# A nanobody against ribosomal protein S8

The nanobody covered a patch of helices and loops on 30S ribosomal protein S8 from Halobacteriales. One helix presented acidic and basic side chains among small hydrophobic ones. Beside it lay a proline-leucine-proline loop, followed by a short helix bearing histidine and leucine. All structures and outcomes here were computed, and none was measured.

Target sequence: MDDQAIKNEIVYAMVRKRITGGNKKQVTTIVGMPLPSHLEGRGKALIDDLVQDGVVERYGGGHRANVRLSSLDAGVAYLRANDGEVPFGFE

Starting nanobody: QWQLVESGGGLVQAGGSLRLSCTASGFTSDIGVVGWYRQTAGNEREWVASIFRDGTTFYADSVKGRFTISRDNAKNTVYLQMNSLKPEDTAVYYCAAFGDRARGPSWGQGTPVTVSS

A model of the two together, with the target as the first chain:
Amino acid sequence: MDDQAIKNEIVYAMVRKRITGGNKKQVTTIVGMPLPSHLEGRGKALIDDLVQDGVVERYGGGHRANVRLSSLDAGVAYLRANDGEVPFGFE
Amino acid sequence: QWQLVESGGGLVQAGGSLRLSCTASGFTSDIGVVGWYRQTAGNEREWVASIFRDGTTFYADSVKGRFTISRDNAKNTVYLQMNSLKPEDTAVYYCAAFGDRARGPSWGQGTPVTVSS
Repeated sequence: MDDQAIKNEIVYAMVRKRITGGNKKQVTTIVGMPLPSHLEGRGKALIDDLVQDGVVERYGGGHRANVRLSSLDAGVAYLRANDGEVPFGFE
Repeated sequence: QWQLVESGGGLVQAGGSLRLSCTASGFTSDIGVVGWYRQTAGNEREWVASIFRDGTTFYADSVKGRFTISRDNAKNTVYLQMNSLKPEDTAVYYCAAFGDRARGPSWGQGTPVTVSS
């Protein structure tokens, strides 16, 4: 439950900022936008779950890895499937 | 961007209660996580509690069981109900809003709380 809320906030931010296609960002940037600092480490670990789920793609390794959504549609679908709010304008 | 205004602070006796409010304005649909922090002179701000978009909450061990964070999305307001207050809870309380900005959270101006013994 608590982990799902963190994952939903990460995906929300990635959809809102259109982090897909040629737009990739470092994992540290992605978790630092939506999360208070004390949850950033947990957020970084949960990126692995999002990659395993197929909604996020990782490029490179370690803390300098870049990530993006597989597509905007995948991000929106993930939020809907997990009772997350979809950003305004992306319904 | 977002403007946050805290209110509800004041002077209270140990064992008493206060309810703090944090009201947001601006493009508030982008606000996801809202947190309460507190700061004493000469120290860094200490995290107190956070509430997520879906209502999920997290608490620092020092306040768990005594403080309750909640939100009213229709009013763009987050509350911190503080019960069983101790002198150690004396601080300036700030709210912070997180979203999709790389520059970190937006902060309110703070509301002072003093708990007397």

Residues are numbered sequentially along each chain. Each mutant was made from, and compared with, the best design so far, called the parent. All substitutions were in the nanobody.

## 1. R101I + A102E

With R101I + A102E in CDR3, predicted affinity was higher, and the mutant became the parent. Both original residues had only grazed target M33. I101 now packed against target A13, M14 and P34, while E102 formed a salt bridge with K17. Elsewhere, hydrogen bonds to target Y12 and H38 appeared, and binder D100 lost its salt bridge to R16. Either substitution could have supplied the gain.

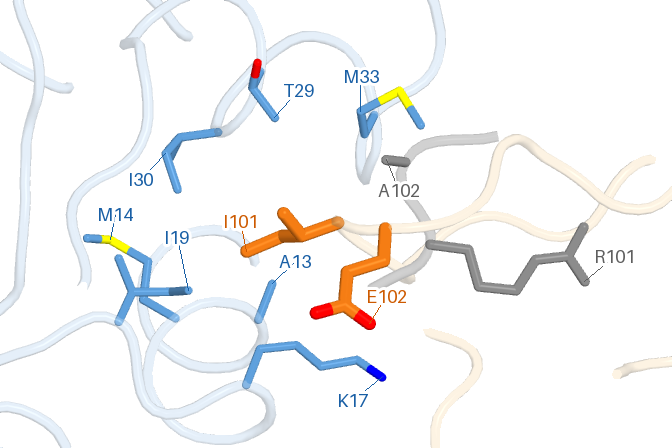
R101I + A102E near target A13, M14, K17 and M33, with old side chains gray, new ones orange and target residues blue. These views use one predicted model apiece and draw its polar contacts as dashes; only those that persist from model to model count as bonds in the text.

## 2. S29L + F98M

The modelled interaction got much weaker with S29L + F98M. In the parent, S29 in CDR1 had made a backbone hydrogen bond to target Y12, and F98 in CDR3 had rested on L35 and P36. The mutant could not be placed reliably. Flexible methionine may have suited that loop less than a flat ring, though neither change was tested alone.

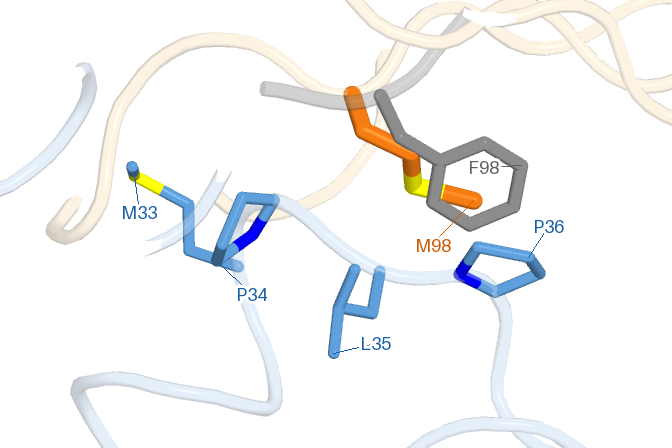
F98M beside target M33, P34, L35 and P36.

## 3. F52L + D54N + R103G

The mutant F52L + D54N + R103G was predicted to bind more tightly and was carried forward. In CDR2, L52 kept the phenylalanine's contacts with target A5, I6 and E9 but not L35 or L39, while residue 54 still only brushed A5. G103 gave up a marginal touch on target M33.

Binder V33 gained packing and R53 a backbone hydrogen bond, both with target E9. Binder S29 and D30 lost their hydrogen bonds to Y12, and D30 left R16 and approached the like-charged target E85. Closer engagement of E9 perhaps outweighed these costs.

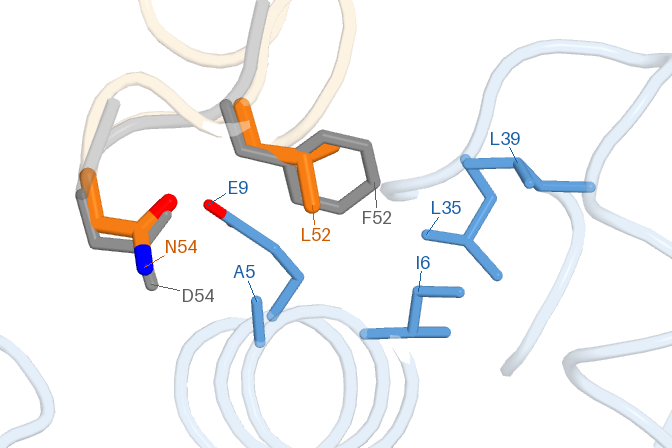
F52L + D54N with target A5, I6, E9, L35 and L39.

## 4. S50N + F58W + F98I

Predicted affinity was far lower for S50N + F58W + F98I. In the parent, S50 had sat at the edge of target P36 and H38, F58 had covered D2, I6, H38 and L39, and F98 had lain along P34 to P36. Reshaping both aromatic contacts may have spoiled the fit, but no dependable complex emerged to show how.

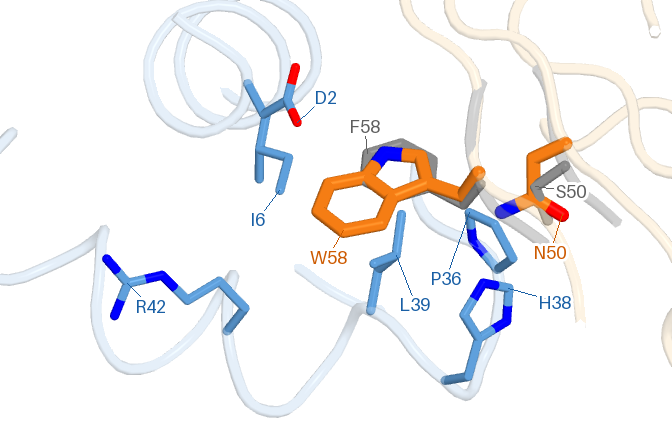
S50N + F58W near target D2, I6, P36, H38 and L39.

## 5. F58Y + I101R

F58Y + I101R made the modelled interaction stronger, giving a new parent. Y58 in CDR2 stayed against target H38 and L39 but left D2 and I6, and binder L52 lost its contact with E9. I101 had by now kept only a glancing contact with target M33, and the restored arginine did the same. These contacts did not explain the gain.

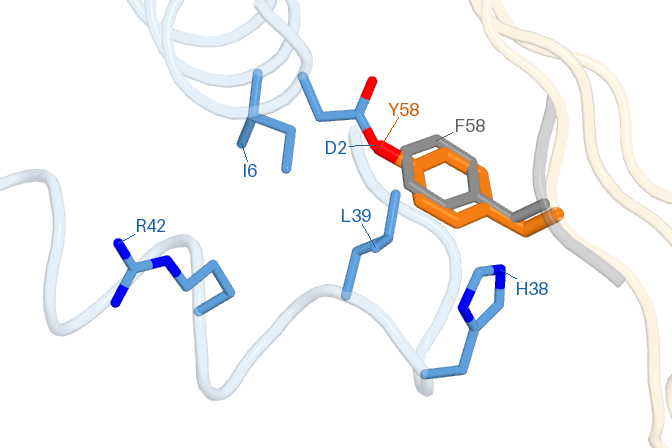
F58Y among target D2, I6, H38 and L39.

## 6. R53S + R101P

With R53S + R101P, the nanobody was predicted to bind much more weakly. S53 still hydrogen-bonded to target E9, but lacked the arginine's salt bridge and its packing against E9 and Y12. P101 gained contacts with target R16 and K17, while the parent's salt bridges from D100 to R16 and from E102 to K25 disappeared. The loss of charge pairing was a plausible cause.

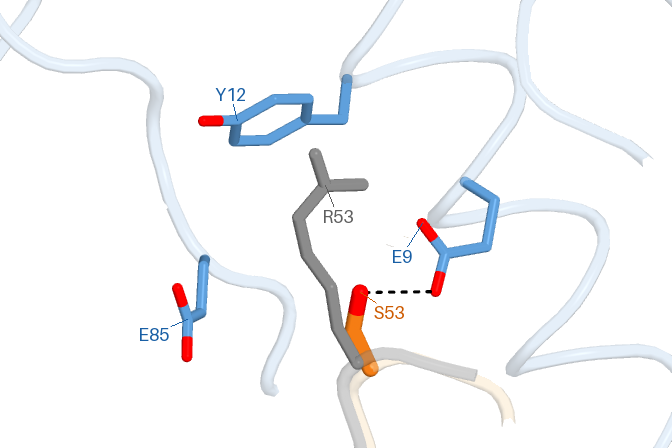
R53S facing target E9, Y12 and E85.

## 7. S50I + E102R

S50I + E102R lowered predicted affinity sharply. I50 lay against target P36 and H38 but lacked the serine's hydrogen bond to H38, and binder Y58 lost that histidine too. E102 had paired with target K25 and packed against T29 and M33, whereas R102 merely skimmed the latter two. A positive charge probably suited the lysine's neighborhood poorly, although both substitutions removed polar contacts.

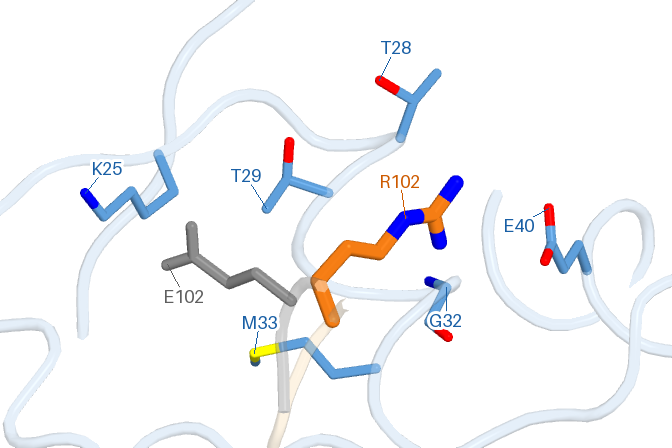
E102R near target K25, T29 and M33.

## 8. V33D + R53L + F98Y

The modelled interaction was far weaker for V33D + R53L + F98Y, and its geometry was uncertain. V33 in CDR1 had touched target E9 and P36, so aspartate there could have repelled E9 just as leucine removed the R53 salt bridge. Tyrosine added a hydroxyl to the ring that had covered the target's nonpolar loop, at unknown cost.

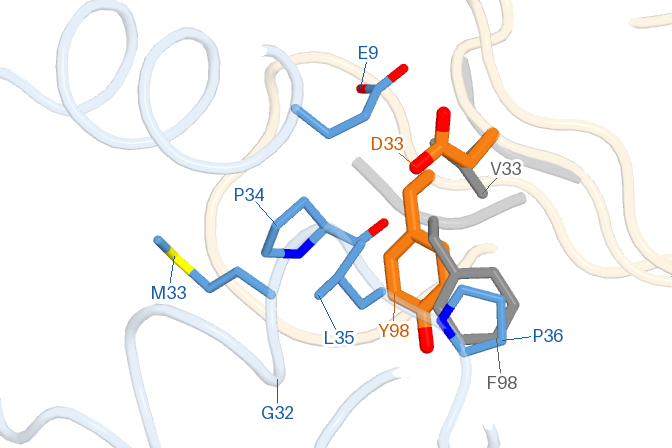
V33D + F98Y laid onto the parent's pose, near target E9, P34, L35 and P36.

## 9. Y58N + D100S

Predicted affinity was lower with Y58N + D100S. N58 touched target M1 instead of H38 and L39. In CDR3, S100 made a backbone hydrogen bond to target K17, replacing the aspartate's packing against R16 and K17 and its salt bridge to R16. Binder L52 gained contact with target I6, apparently too little to make up for a lost ring and a lost charge.

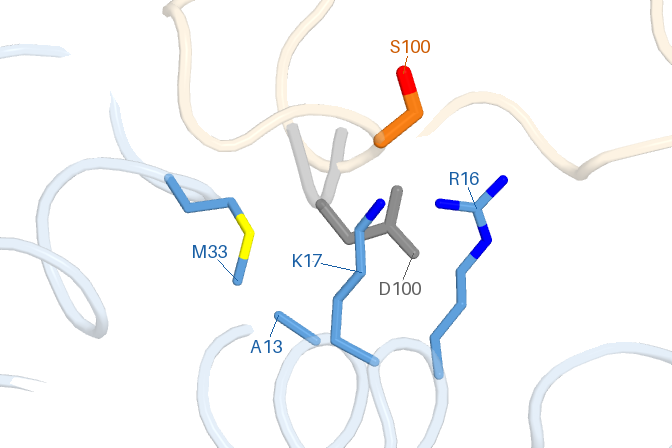
D100S beside target A13, R16 and K17.

## 10. L52T + R53G + Y58F

The combination L52T + R53G + Y58F was predicted to bind far more weakly and gave no trustworthy binding arrangement. In the parent, L52 had met target A5, R53 had held E9 and Y12, and Y58 had covered H38 and L39. Since earlier parents had tolerated F58, suspicion fell mainly on the other changes, especially removal of the arginine side chain.

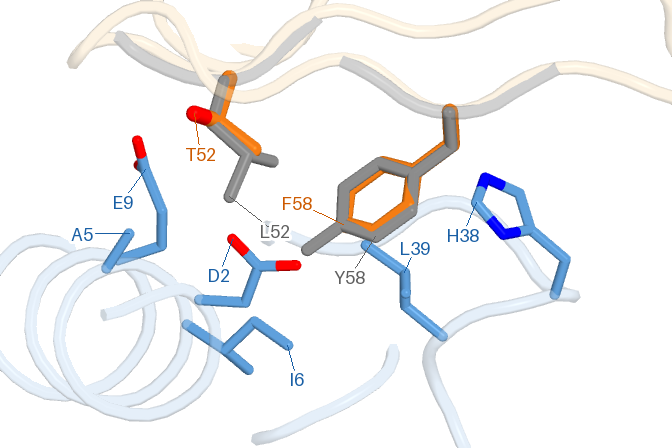
L52T + Y58F superimposed on the parent's pose, with target A5, I6, H38 and L39.

## 11. D30H + V33Y + D100M

D30H + V33Y + D100M greatly weakened the modelled interaction, leaving no reliable structure. H30 removed a negative charge near target E85, which might have helped. However, tyrosine may have crowded the space V33 had filled by target E9 and P36, and methionine could not replace the D100 salt bridge to R16.

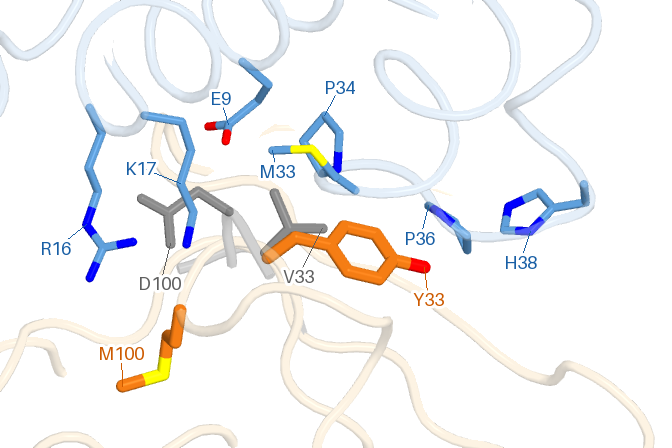
V33Y + D100M with target E9, R16, K17 and P36.

## 12. S50N + L52F

For S50N + L52F, predicted affinity was lower. N50 kept a hydrogen bond to target H38 but no longer packed against it, while F52 reached beyond A5 to I6, E9, L35 and L39. Target E9 lost its packing with binder V33 and its backbone hydrogen bond with R53, and Y58 slipped off H38. This reversed the E9 gains of mutant 3, suggesting that the larger ring made contacts at its neighbors' expense.

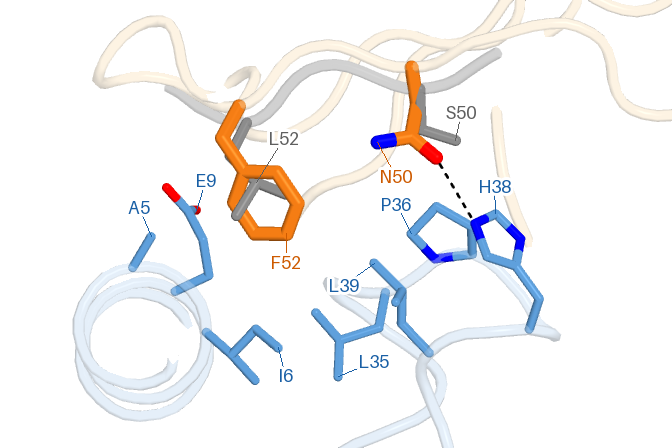
S50N + L52F near target A5, I6, E9, H38 and L39.

## 13. R53S + E102A

Much weaker binding was predicted for R53S + E102A. S53 again offered target E9 hydrogen bonds without a charge, and A102 made no lasting contact where glutamate had engaged K25, T29 and M33. With no losses elsewhere, the result pointed to the missing salt bridges and their accompanying packing, without separating the two positions.

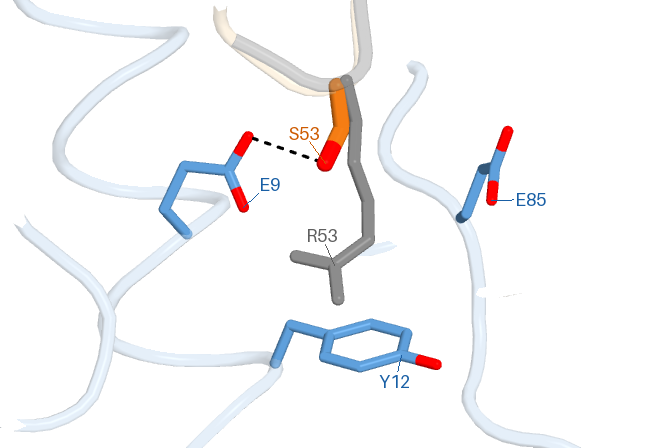
R53S alongside target E9, Y12 and E85.

## 14. S50I + D100W

The modelled interaction became far weaker with S50I + D100W. As in mutant 7, target H38 lost both its hydrogen bond to residue 50 and its contact with binder Y58. W100 leaned on target R16 but formed no salt bridge and left K17. Hydrophobic bulk seemed a poor replacement for polar partners.

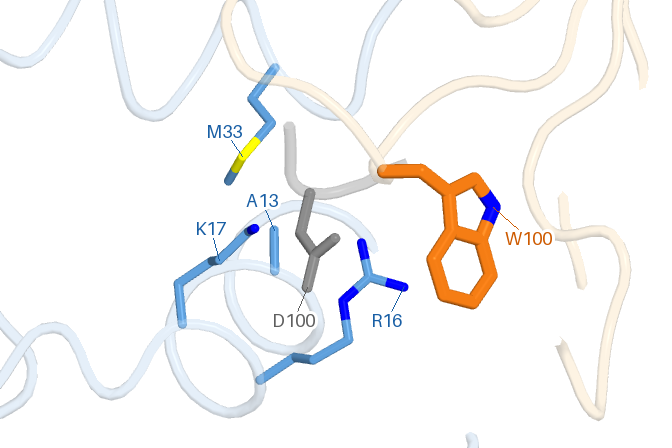
D100W next to target A13, R16 and K17.

## 15. F98I + G99L + D100I

F98I + G99L + D100I gave a much lower predicted affinity. I98 kept target P34 and P36 but missed L35, and L99 found no stable partner. I100 spread over target Y12, A13, R16 and K17 without the salt bridge, while binder E102 lost K25 and T29. Replacing glycine may also have distorted CDR3.

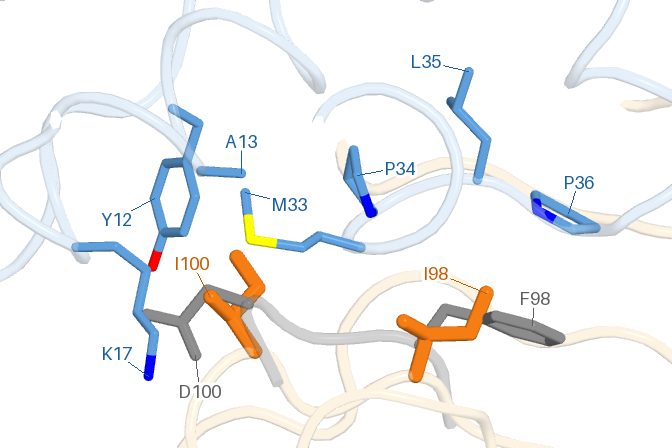
F98I + D100I with target Y12, A13, K17 and P34 to P36.

## 16. S50F + L52F + Y58N

The mutant S50F + L52F + Y58N was predicted to bind much more weakly. F50 met target P36 and H38 without a hydrogen bond, and N58 scarcely reached M1 and H38. Wider packing by F52 and a regained backbone hydrogen bond between binder S29 and target Y12 apparently could not offset the losses around H38.

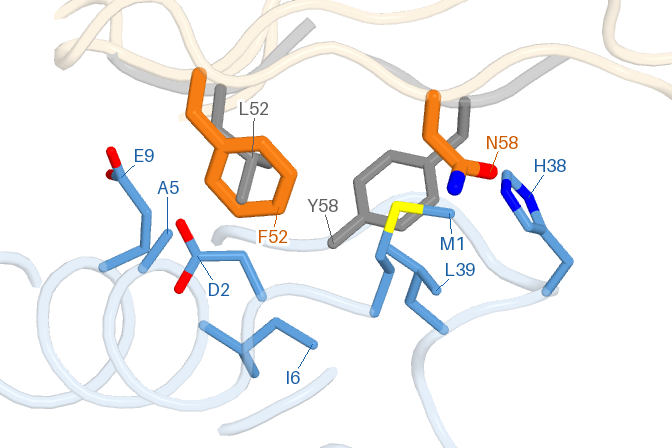
L52F + Y58N among target M1, A5, I6, E9, H38 and L39.

## What the target favored

Mutant 5 was the best design overall, with a predicted affinity far higher than that of the start, from which it differed by F52L + D54N + F58Y + A102E + R103G.

Final nanobody: QWQLVESGGGLVQAGGSLRLSCTASGFTSDIGVVGWYRQTAGNEREWVASILRNGTTYYADSVKGRFTISRDNAKNTVYLQMNSLKPEDTAVYYCAAFGDREGGPSWGQGTPVTVSS

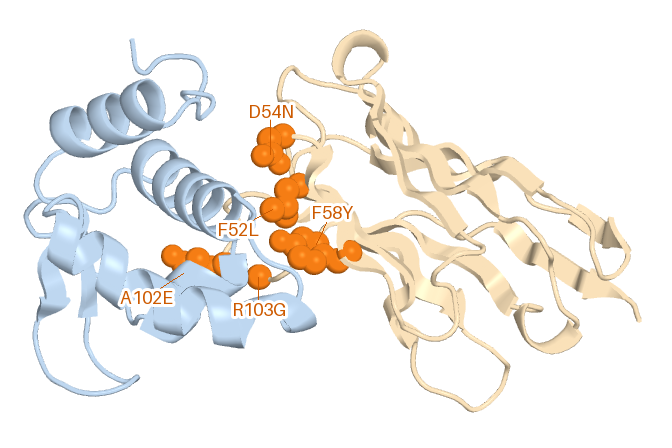
The final complex, with the target pale blue, the binder pale orange and side chains that differ from the start as orange spheres.

The predictions favored complementary charges: binder R53 against target E9, D100 against R16, and E102 against K25. They also favored F98 on the target's P34 to P36 loop and a compact V33 beside E9 and P36. Around target H38, the preferred binder residues were a small, hydrogen-bonding S50 and the rings of Y58 and framework W47. At position 52, designs with leucine fared better than those with phenylalanine, despite its narrower reach.

Because substitutions always came in groups, these preferences remained inferences. The changes to avoid, by prediction, were removing or reversing the paired charges, enlarging residue 50, placing charge or bulk at 33, and giving up the rings at 58 or 98. Added hydrophobic contact did not rescue any mutant that had replaced one of the three paired charges.